Substitutions in a minibinder against a four-helix bundle copper-binding protein

A leucine lies exposed on a helix of the target, a four-helix bundle copper-binding protein from Sphingobacterium, with small hydrophobic residues beside it and charged ones close by. The starting design, a 67-residue minibinder, lays two helices across this surface. All structures here are models, and every binding outcome is predicted from them rather than measured.

Target sequence: MNQDSLVKACIDETQKCAVACLECAQTCLNEKDLEMLRECIKTDLECAEICEATSKLLIMDSSSSKELVKICLSICEACAAECEKHAEHGMEHCRKCAEACRKCADACRKLVA

Starting design: MSREEIRREFQEQFQRYIEAFEAFREVQQRIMRRGEATEEDLAELARIDAAEEEAKRKIRELYRELF

Modelled complex:
């Protein structure tokens, strides 16, 4: 892939990931035991924030975009790992969020490779 | 606010954040298809940004109140 295609893919995947993380956090608030999901909600919010910022800097062709993409990669991997713990217990929205985070991490990795 | 009221407000603010971000994505796609941003596009982006930032501010407060 050329650089323009990798940037466009990363913009798309960070935007999808941001929405997926927000939807996951929103759904987690419906659970009875919120304290068990506290860390999941926190990592979802962090991931949504970094994905949104990364997307916007990439759109603006900021000179800082690549450094932010590296941070975004790390945060997406952490968010995916947290969500996978809950997906193991049948939380479908956590499984979907982890999948989106893994796809986003992959796009970020390719861009900064 | 009671815990149930905090939870309900939190749910509302997540929905507003998601809606604002999706509105941003739509305007950006429209700008990319046209190849330029109009004054109306920029005004719309400013309104979307204000709504999104307000939702985020409330989410941060509600998180601290709930946890």
């Amino acid at each position: 892939m050329n650089q323009d295609s990798l940037v466009k893919a990363c913009i798309d995947e960070t935007q999808k990931c941001a929405v997926a993380c927000l939807e996951c956090a929103q759904t987690c608030l419906n659970e009875k035991d919120l304290e068990m999901l506290r860390e999941c909600i926190k990592t979802d919010l962090e991931c949504a924030e970094i994905c949104e910022a990364t997307s916007k800097l990439l759109i603006m062709d900021s000179s800082s975009s690549k450094e932010l993409v590296k941070i975004c990669l790390s945060i997406c991997e952490a968010c995916a790992a947290e969500c996978e713990k809950h997906a193991e217990h049948g939380m479908e929205h956590c499984r979907k969020c982890a999948e989106a985070c893994r796809k986003c991490a992959d796009a970020c990795r390719k861009l900064v490779a | 606010m009671s815990r149930e009221e905090i939870r309900r407000e939190f749910q509302e603010q997540f929905q507003r954040y998601i809606e604002a971000f999706e509105a941003f994505r739509e305007v950006q796609q429209r700008i990319m298809r046209r190849g330029e941003a109009t004054e109306e596009d920029l005004a719309e982006l400013a309104r979307i940004d204000a709504a999104e930032e307000e939702a985020k501010r409330k989410i941060r407060e509600l998180y601290r109140e709930l946890f």

That leucine is target Leu22, and the binder's first helix surrounds it with Phe14, Tyr17 and Ile18. The second helix brings charged residues toward target Glu49, Glu52 and Lys56, then hydrophobic ones toward target Leu45, Ile41 and Leu34. Substitutions always refer to the binder. Each trial modifies the current lead, initially the starting design, and is compared with it.

The first trial, F24Q/K56H/Y63W, ranks far worse. Binder Phe24 rests on target Lys56 and Ile59, whereas glutamine hardly reaches the surface. Histidine trades the salt bridges of binder Lys56 with target Glu49 and Glu52 for a hydrogen bond to Glu49. Tryptophan adds contact with target Arg38, but the lost packing and charge pairing probably outweigh it.

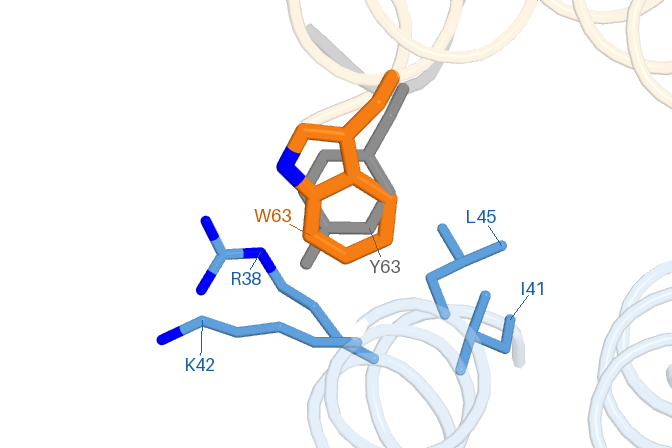
Y63W is shown beside target Arg38, Ile41, Lys42 and Leu45, with the old side chain gray, the new one orange and target residues blue. The close-ups each come from a single predicted structure, whose polar contacts are dashed; a bond that most other predictions lack is treated as absent in the text.

With F21W/F24Y/R25K, predicted binding is reduced. Tryptophan keeps the contacts of binder Phe21 with target Gln15, Ala18, Val19 and Glu52, and adds a hydrogen bond to the Gln15 backbone. However, tyrosine at 24 loses target Ile59, and lysine lacks the hydrogen bond that binder Arg25 makes to target Gln15. Either loss could be responsible.

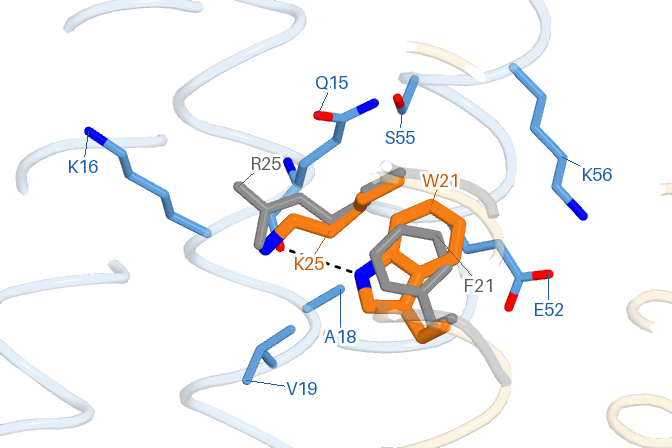
F21W and R25K are shown with target Gln15, Ala18, Val19, Glu52 and Lys56.

F21Y/E22G/E52D also comes out behind in the prediction. The tyrosine hydrogen-bonds to the backbone of target Gln15 but leaves Ala18 and Glu52, while aspartate preserves the salt bridge to target Lys56. Binder Glu22 has little contact to lose, although glycine in its place may destabilize the helix.

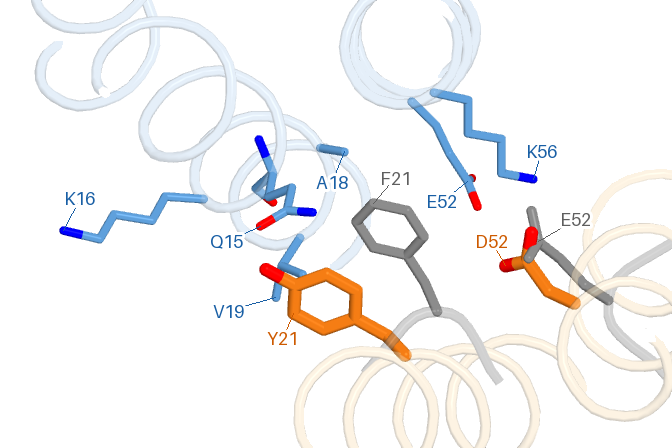
F21Y and E52D are shown with target Gln15, Ala18, Val19, Glu52 and Lys56.

F21M/E52Q leaves predicted binding essentially unchanged and is not retained. Methionine settles against target Ala18, Val19 and Leu22, suggesting that a flexible hydrophobic chain can stand in for the ring. Glutamine removes a close approach of like charges between binder Glu52 and target Glu52, but turns the salt bridge with target Lys56 into a hydrogen bond. These effects may cancel.

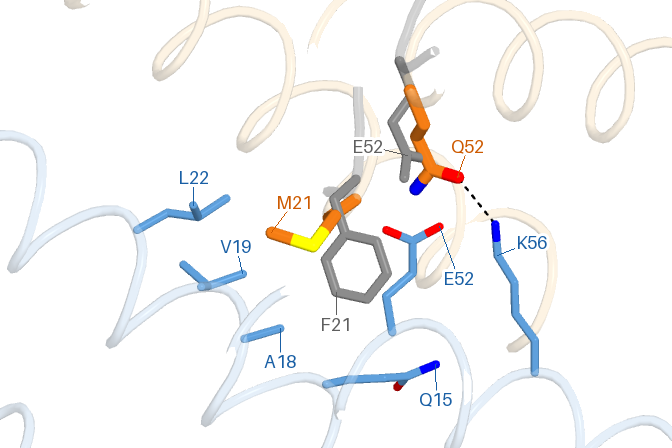
F21M and E52Q are shown with target Ala18, Val19, Leu22, Glu52 and Lys56.

The modelled interface deteriorates sharply with Q11S/E22Y/F67M. Serine hydrogen-bonds to target Gln26, but seems too short to reach Leu29 and Asn30 as binder Gln11 does. Methionine keeps target Arg38 while giving up Leu34 and Ile41, which the terminal Phe67 covers. New contact between binder Tyr22 and target Val19 apparently cannot offset this thinner coverage.

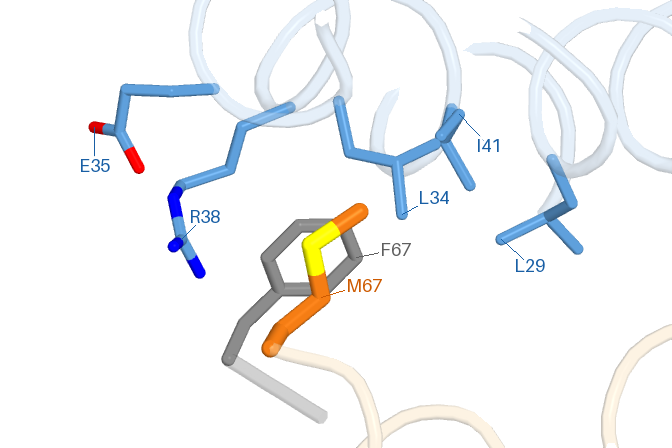
F67M is shown with target Leu29, Leu34, Glu35, Arg38 and Ile41.

L66E/F67Y ranks far lower, and the model gives no reliable placement for the binder. In the current lead, both original residues lie against target Leu34. A carboxylate would suit that nonpolar neighbour poorly, but there are no trustworthy new contacts to test this explanation.

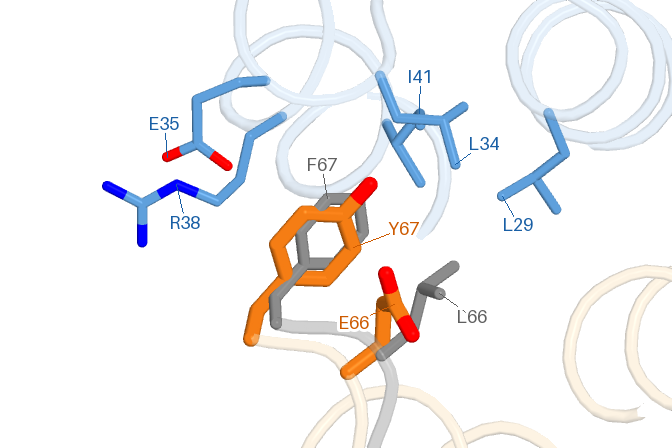
L66E and F67Y are shown with target Leu29, Leu34, Glu35, Arg38 and Ile41.

Predicted binding falls with F21Q/F24I/L66A. Glutamine replaces the broad packing of binder Phe21 with a hydrogen bond to target Glu52, isoleucine makes no persistent contact, and alanine no longer reaches target Leu34. Each substitution removes nonpolar contact, which is the likely shared cost.

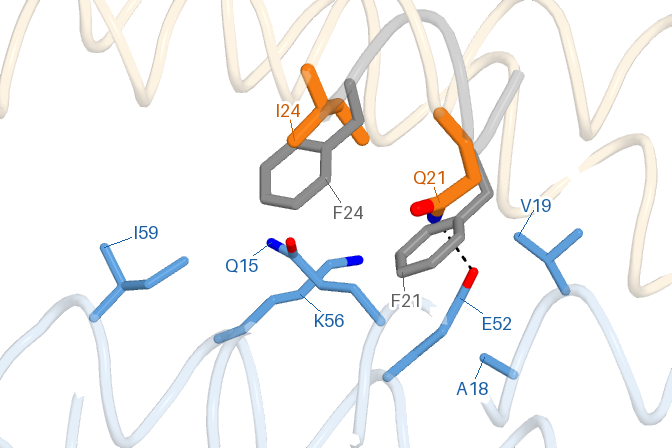
F21Q and F24I are shown with target Ala18, Val19, Glu52, Lys56 and Ile59.

Q28V/E52Y falls far behind in the prediction, and its binding arrangement is uncertain. Binder Gln28 only grazes target Ile59 in the current lead, while binder Glu52 pairs with target Lys56. Tyrosine would remove that pairing and add bulk among charged side chains, though the cause remains unresolved.

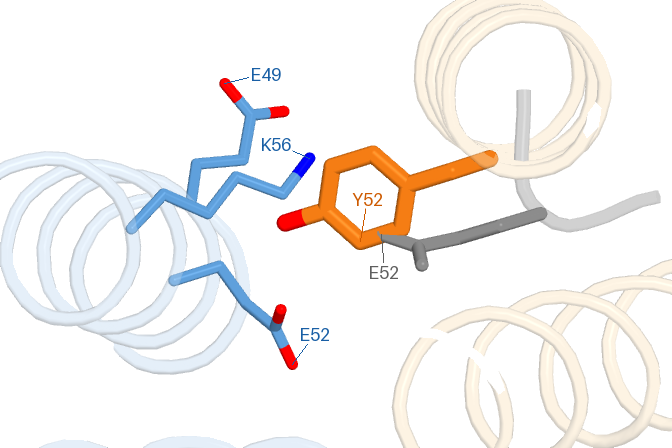
E52Y is shown with target Glu49, Glu52 and Lys56.

With R7V/Q11K, the modelled interface improves greatly, and this design becomes the current lead. Binder Arg7 hydrogen-bonds to the backbone of target Leu29 and Glu31 and lies on Leu34; valine only brushes the two leucines. Lysine retains the contacts of Gln11 with target Leu29 and Asn30, and adds packing and a backbone hydrogen bond with Gln26. A smaller residue at 7 may let the helix seat more comfortably, but the two substitutions cannot be separated here.

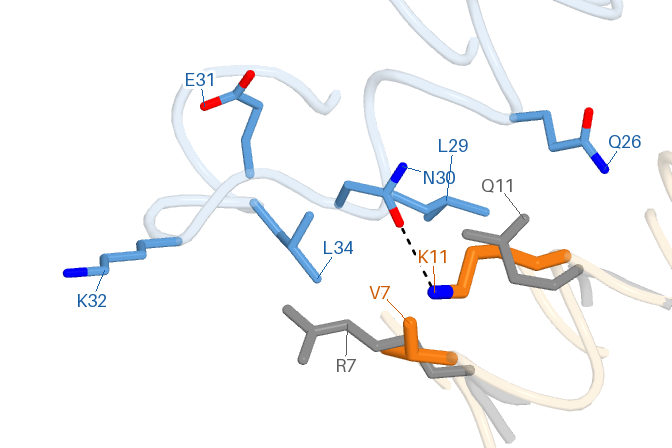
R7V and Q11K are shown with target Gln26, Leu29, Asn30, Glu31 and Leu34.

K11Q/M32E/E52Q ranks far worse than this new lead. Glutamine at 11 keeps the hydrogen bonds but loses packing on target Gln26. Glu32 scarcely meets target Lys8, and Gln52 hydrogen-bonds to target Lys56. Elsewhere, binder Glu22 comes close to the like-charged target Glu23. These modest shifts do not readily explain so large a drop.

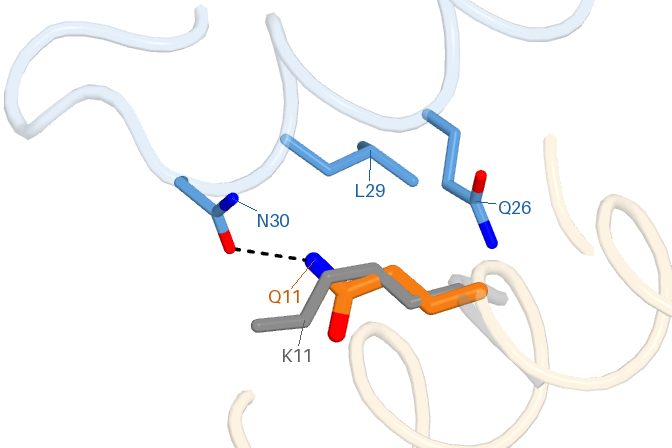
K11Q is shown with target Gln26, Leu29 and Asn30.

F14Y/Y17M/E52R strongly reduces predicted binding. Tyrosine touches the same target residues as binder Phe14, namely Leu22, Ala25, Gln26, Leu29 and Leu45, but brings a hydroxyl into largely nonpolar surroundings. Methionine stays on Leu22 and drops the hydrogen bond to target Glu52. Arginine pairs with that glutamate yet also approaches target Lys56, so charge reversal may simply exchange one repulsion for another.

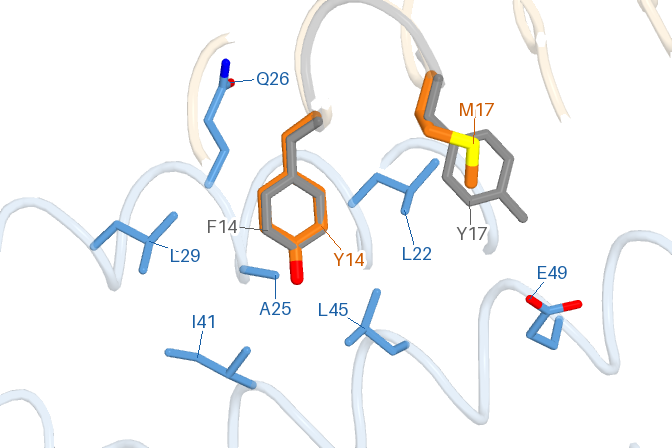
F14Y and Y17M are shown with target Leu22, Ala25, Gln26, Leu29 and Leu45.

For E52Q/Y63V, the ranking is again much lower. Gln52 hydrogen-bonds to target Lys56. Valine touches target Ile41 and Leu45, but lacks the contact of binder Tyr63 with Lys42 and its hydrogen bond to the Arg38 backbone. Binder Lys11 also loses its hold on target Gln26, Leu29 and Asn30, hinting that the substitutions shift the binder as a whole.

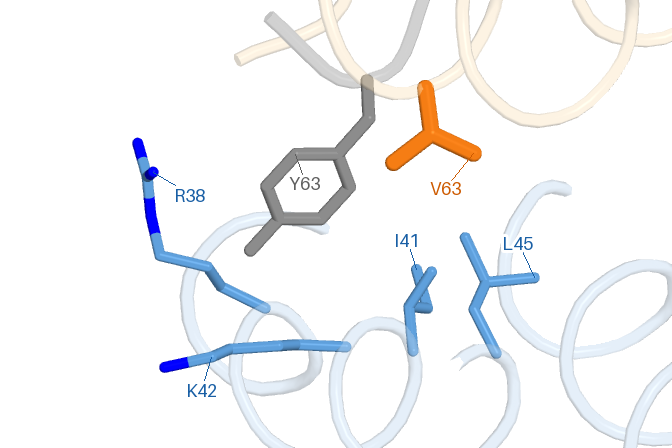
Y63V is shown with target Arg38, Ile41, Lys42 and Leu45.

M32E/I59M ranks about level, so the current lead stands. Position 32 remains peripheral. Methionine touches target Leu45 more lightly than binder Ile59 does, while binder Tyr63 regains contact with that leucine and may compensate. The result also makes M32E a less likely cause of the earlier drop with K11Q/M32E/E52Q.

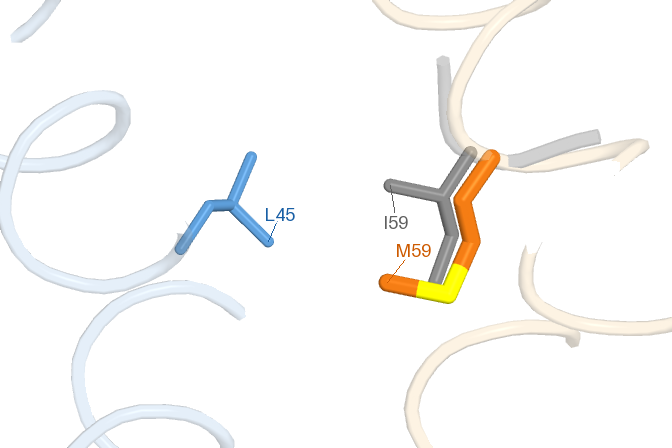
I59M is shown with target Leu45.

The modelled interface deteriorates markedly with E22D/F24L/K56R, although each substitution is fairly conservative. Aspartate, like the glutamate before it, only skims target Val19. Leucine loses the packing of binder Phe24 on target Lys56, and arginine keeps the salt bridge to target Glu52 but not that to Glu49. New salt bridges to target Lys56 form elsewhere without rescuing the design, so the lost ring may matter more.

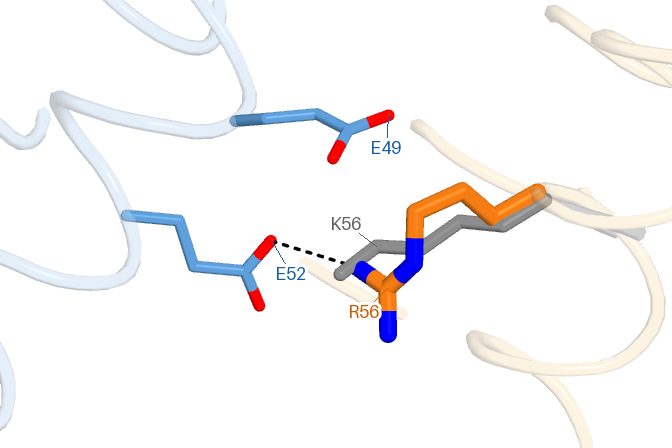
K56R is shown with target Glu49 and Glu52.

K11Q/F14I/Y17L comes out ahead in the prediction and is carried forward as the current lead. Isoleucine keeps target Leu22, Ala25 and Gln26 while releasing Leu29 and Leu45, and leucine stays on Leu22 without the hydrogen bond of Tyr17. Binder Phe10 now reaches target Leu45, and binder Phe21 moves from target Gln15 and Val19 onto Leu22. The restored Gln11 adds a hydrogen bond to the backbone of target Gln26. Smaller aliphatic residues plausibly let the neighbouring rings settle closer, though no single substitution can be credited.

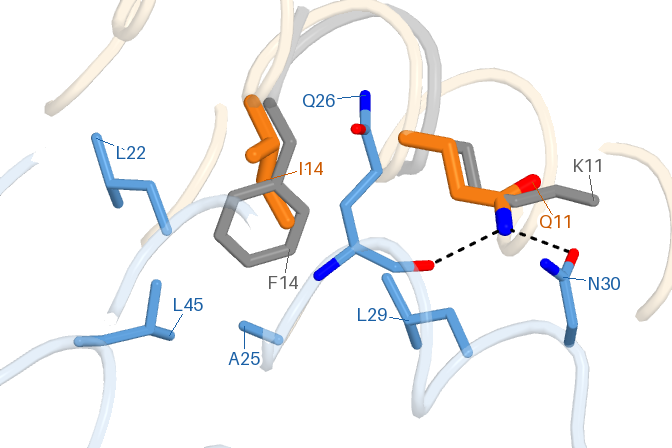
F14I and K11Q are shown with target Leu22, Ala25, Gln26, Leu29, Asn30 and Leu45.

I59M/F67Y makes no appreciable difference to predicted binding, and neither substitution is kept. Methionine lightly touches target Leu22 and Leu45. Tyrosine stays on target Leu34 and Arg38, giving up Glu35 and Ile41 but hydrogen-bonding to the Leu34 backbone. Its tolerance here points to L66E as the likelier problem in L66E/F67Y, although the backgrounds differ.

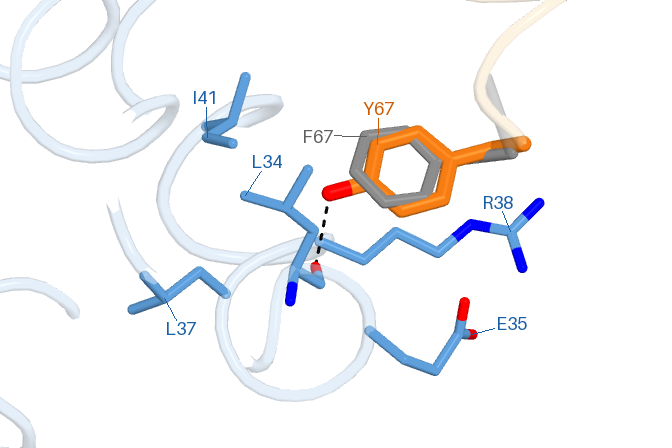
F67Y is shown with target Leu34, Glu35, Leu37, Arg38 and Ile41.

Q11K/I14H/F21Y ranks much lower. Lysine loses packing on target Gln26 and the hydrogen bond to its backbone. Histidine keeps the neighbours of Ile14 and adds target Leu45, while tyrosine matches Phe21 on target Ala18, Leu22 and Glu52. With the packing so well preserved, the penalty may come from burying polar groups around Leu22.

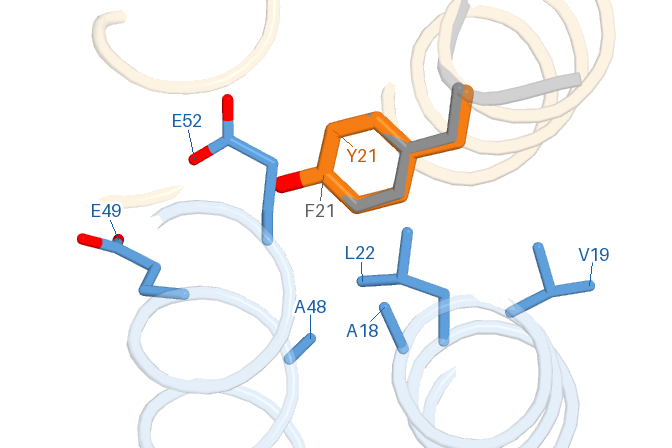
F21Y is shown with target Ala18, Val19, Leu22, Ala48, Glu49 and Glu52.

With I14R/F21H, predicted binding is greatly reduced. Arginine lies along target Leu22, Glu23 and Gln26 but leaves Ala25. Histidine touches only target Glu52, abandoning Ala18 and Leu22, and binder Gln11 loses target Leu29 and Asn30. Charged and polar side chains again appear ill suited to covering this hydrophobic patch.

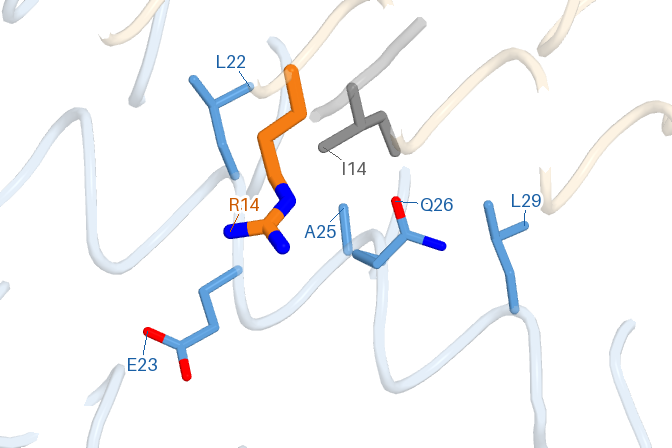
I14R is shown with target Leu22, Glu23, Ala25, Gln26 and Leu29.

The best design overall is the one produced by K11Q/F14I/Y17L. Because position 11 has returned to glutamine, it differs from the start only by R7V/F14I/Y17L. It ranks far higher than the starting design, and its interface is modelled with confidence.

Final design: MSREEIVREFQEQIQRLIEAFEAFREVQQRIMRRGEATEEDLAELARIDAAEEEAKRKIRELYRELF

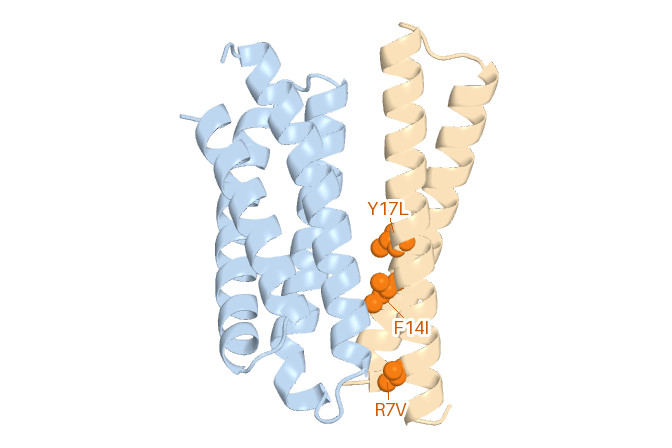
The whole final complex is shown with the target pale blue, the binder pale orange and the side chains that differ from the start as orange spheres.

Every trial combines substitutions, so the preferences at individual positions are inferences. The predictions favor a nonpolar cover over target Leu22 and its neighbours Ala18 and Ala25, made of aliphatic residues at binder positions 14, 17 and 18 and phenylalanine at 21, where methionine may also serve. Designs with polar or charged groups at 14 or 21 consistently rank lower, even when they gain hydrogen bonds. Near target Gln26, Leu29 and Asn30, the favored arrangement is a small hydrophobic residue at 7, phenylalanine at 10, and a long hydrogen-bonding side chain, glutamine or lysine, at 11.

Around this centre, the predictions favor keeping binder Phe24 against target Lys56 and Ile59, and binder Arg25 near target Asp12 and Gln15. Binder Glu52 and Lys56 complement target Lys56 and Glu52, respectively, and no design that changes either comes out ahead. The patch formed by target Leu34, Arg38, Ile41 and Leu45 appears to want a hydrophobic residue at binder position 59, tyrosine at 63, leucine at 66 and an aromatic ring at 67. The changes to avoid, on these predictions, are losing the rings at 24, 63 or 67, placing a charge against target Leu34, and trading nonpolar packing around target Leu22 for an extra polar contact.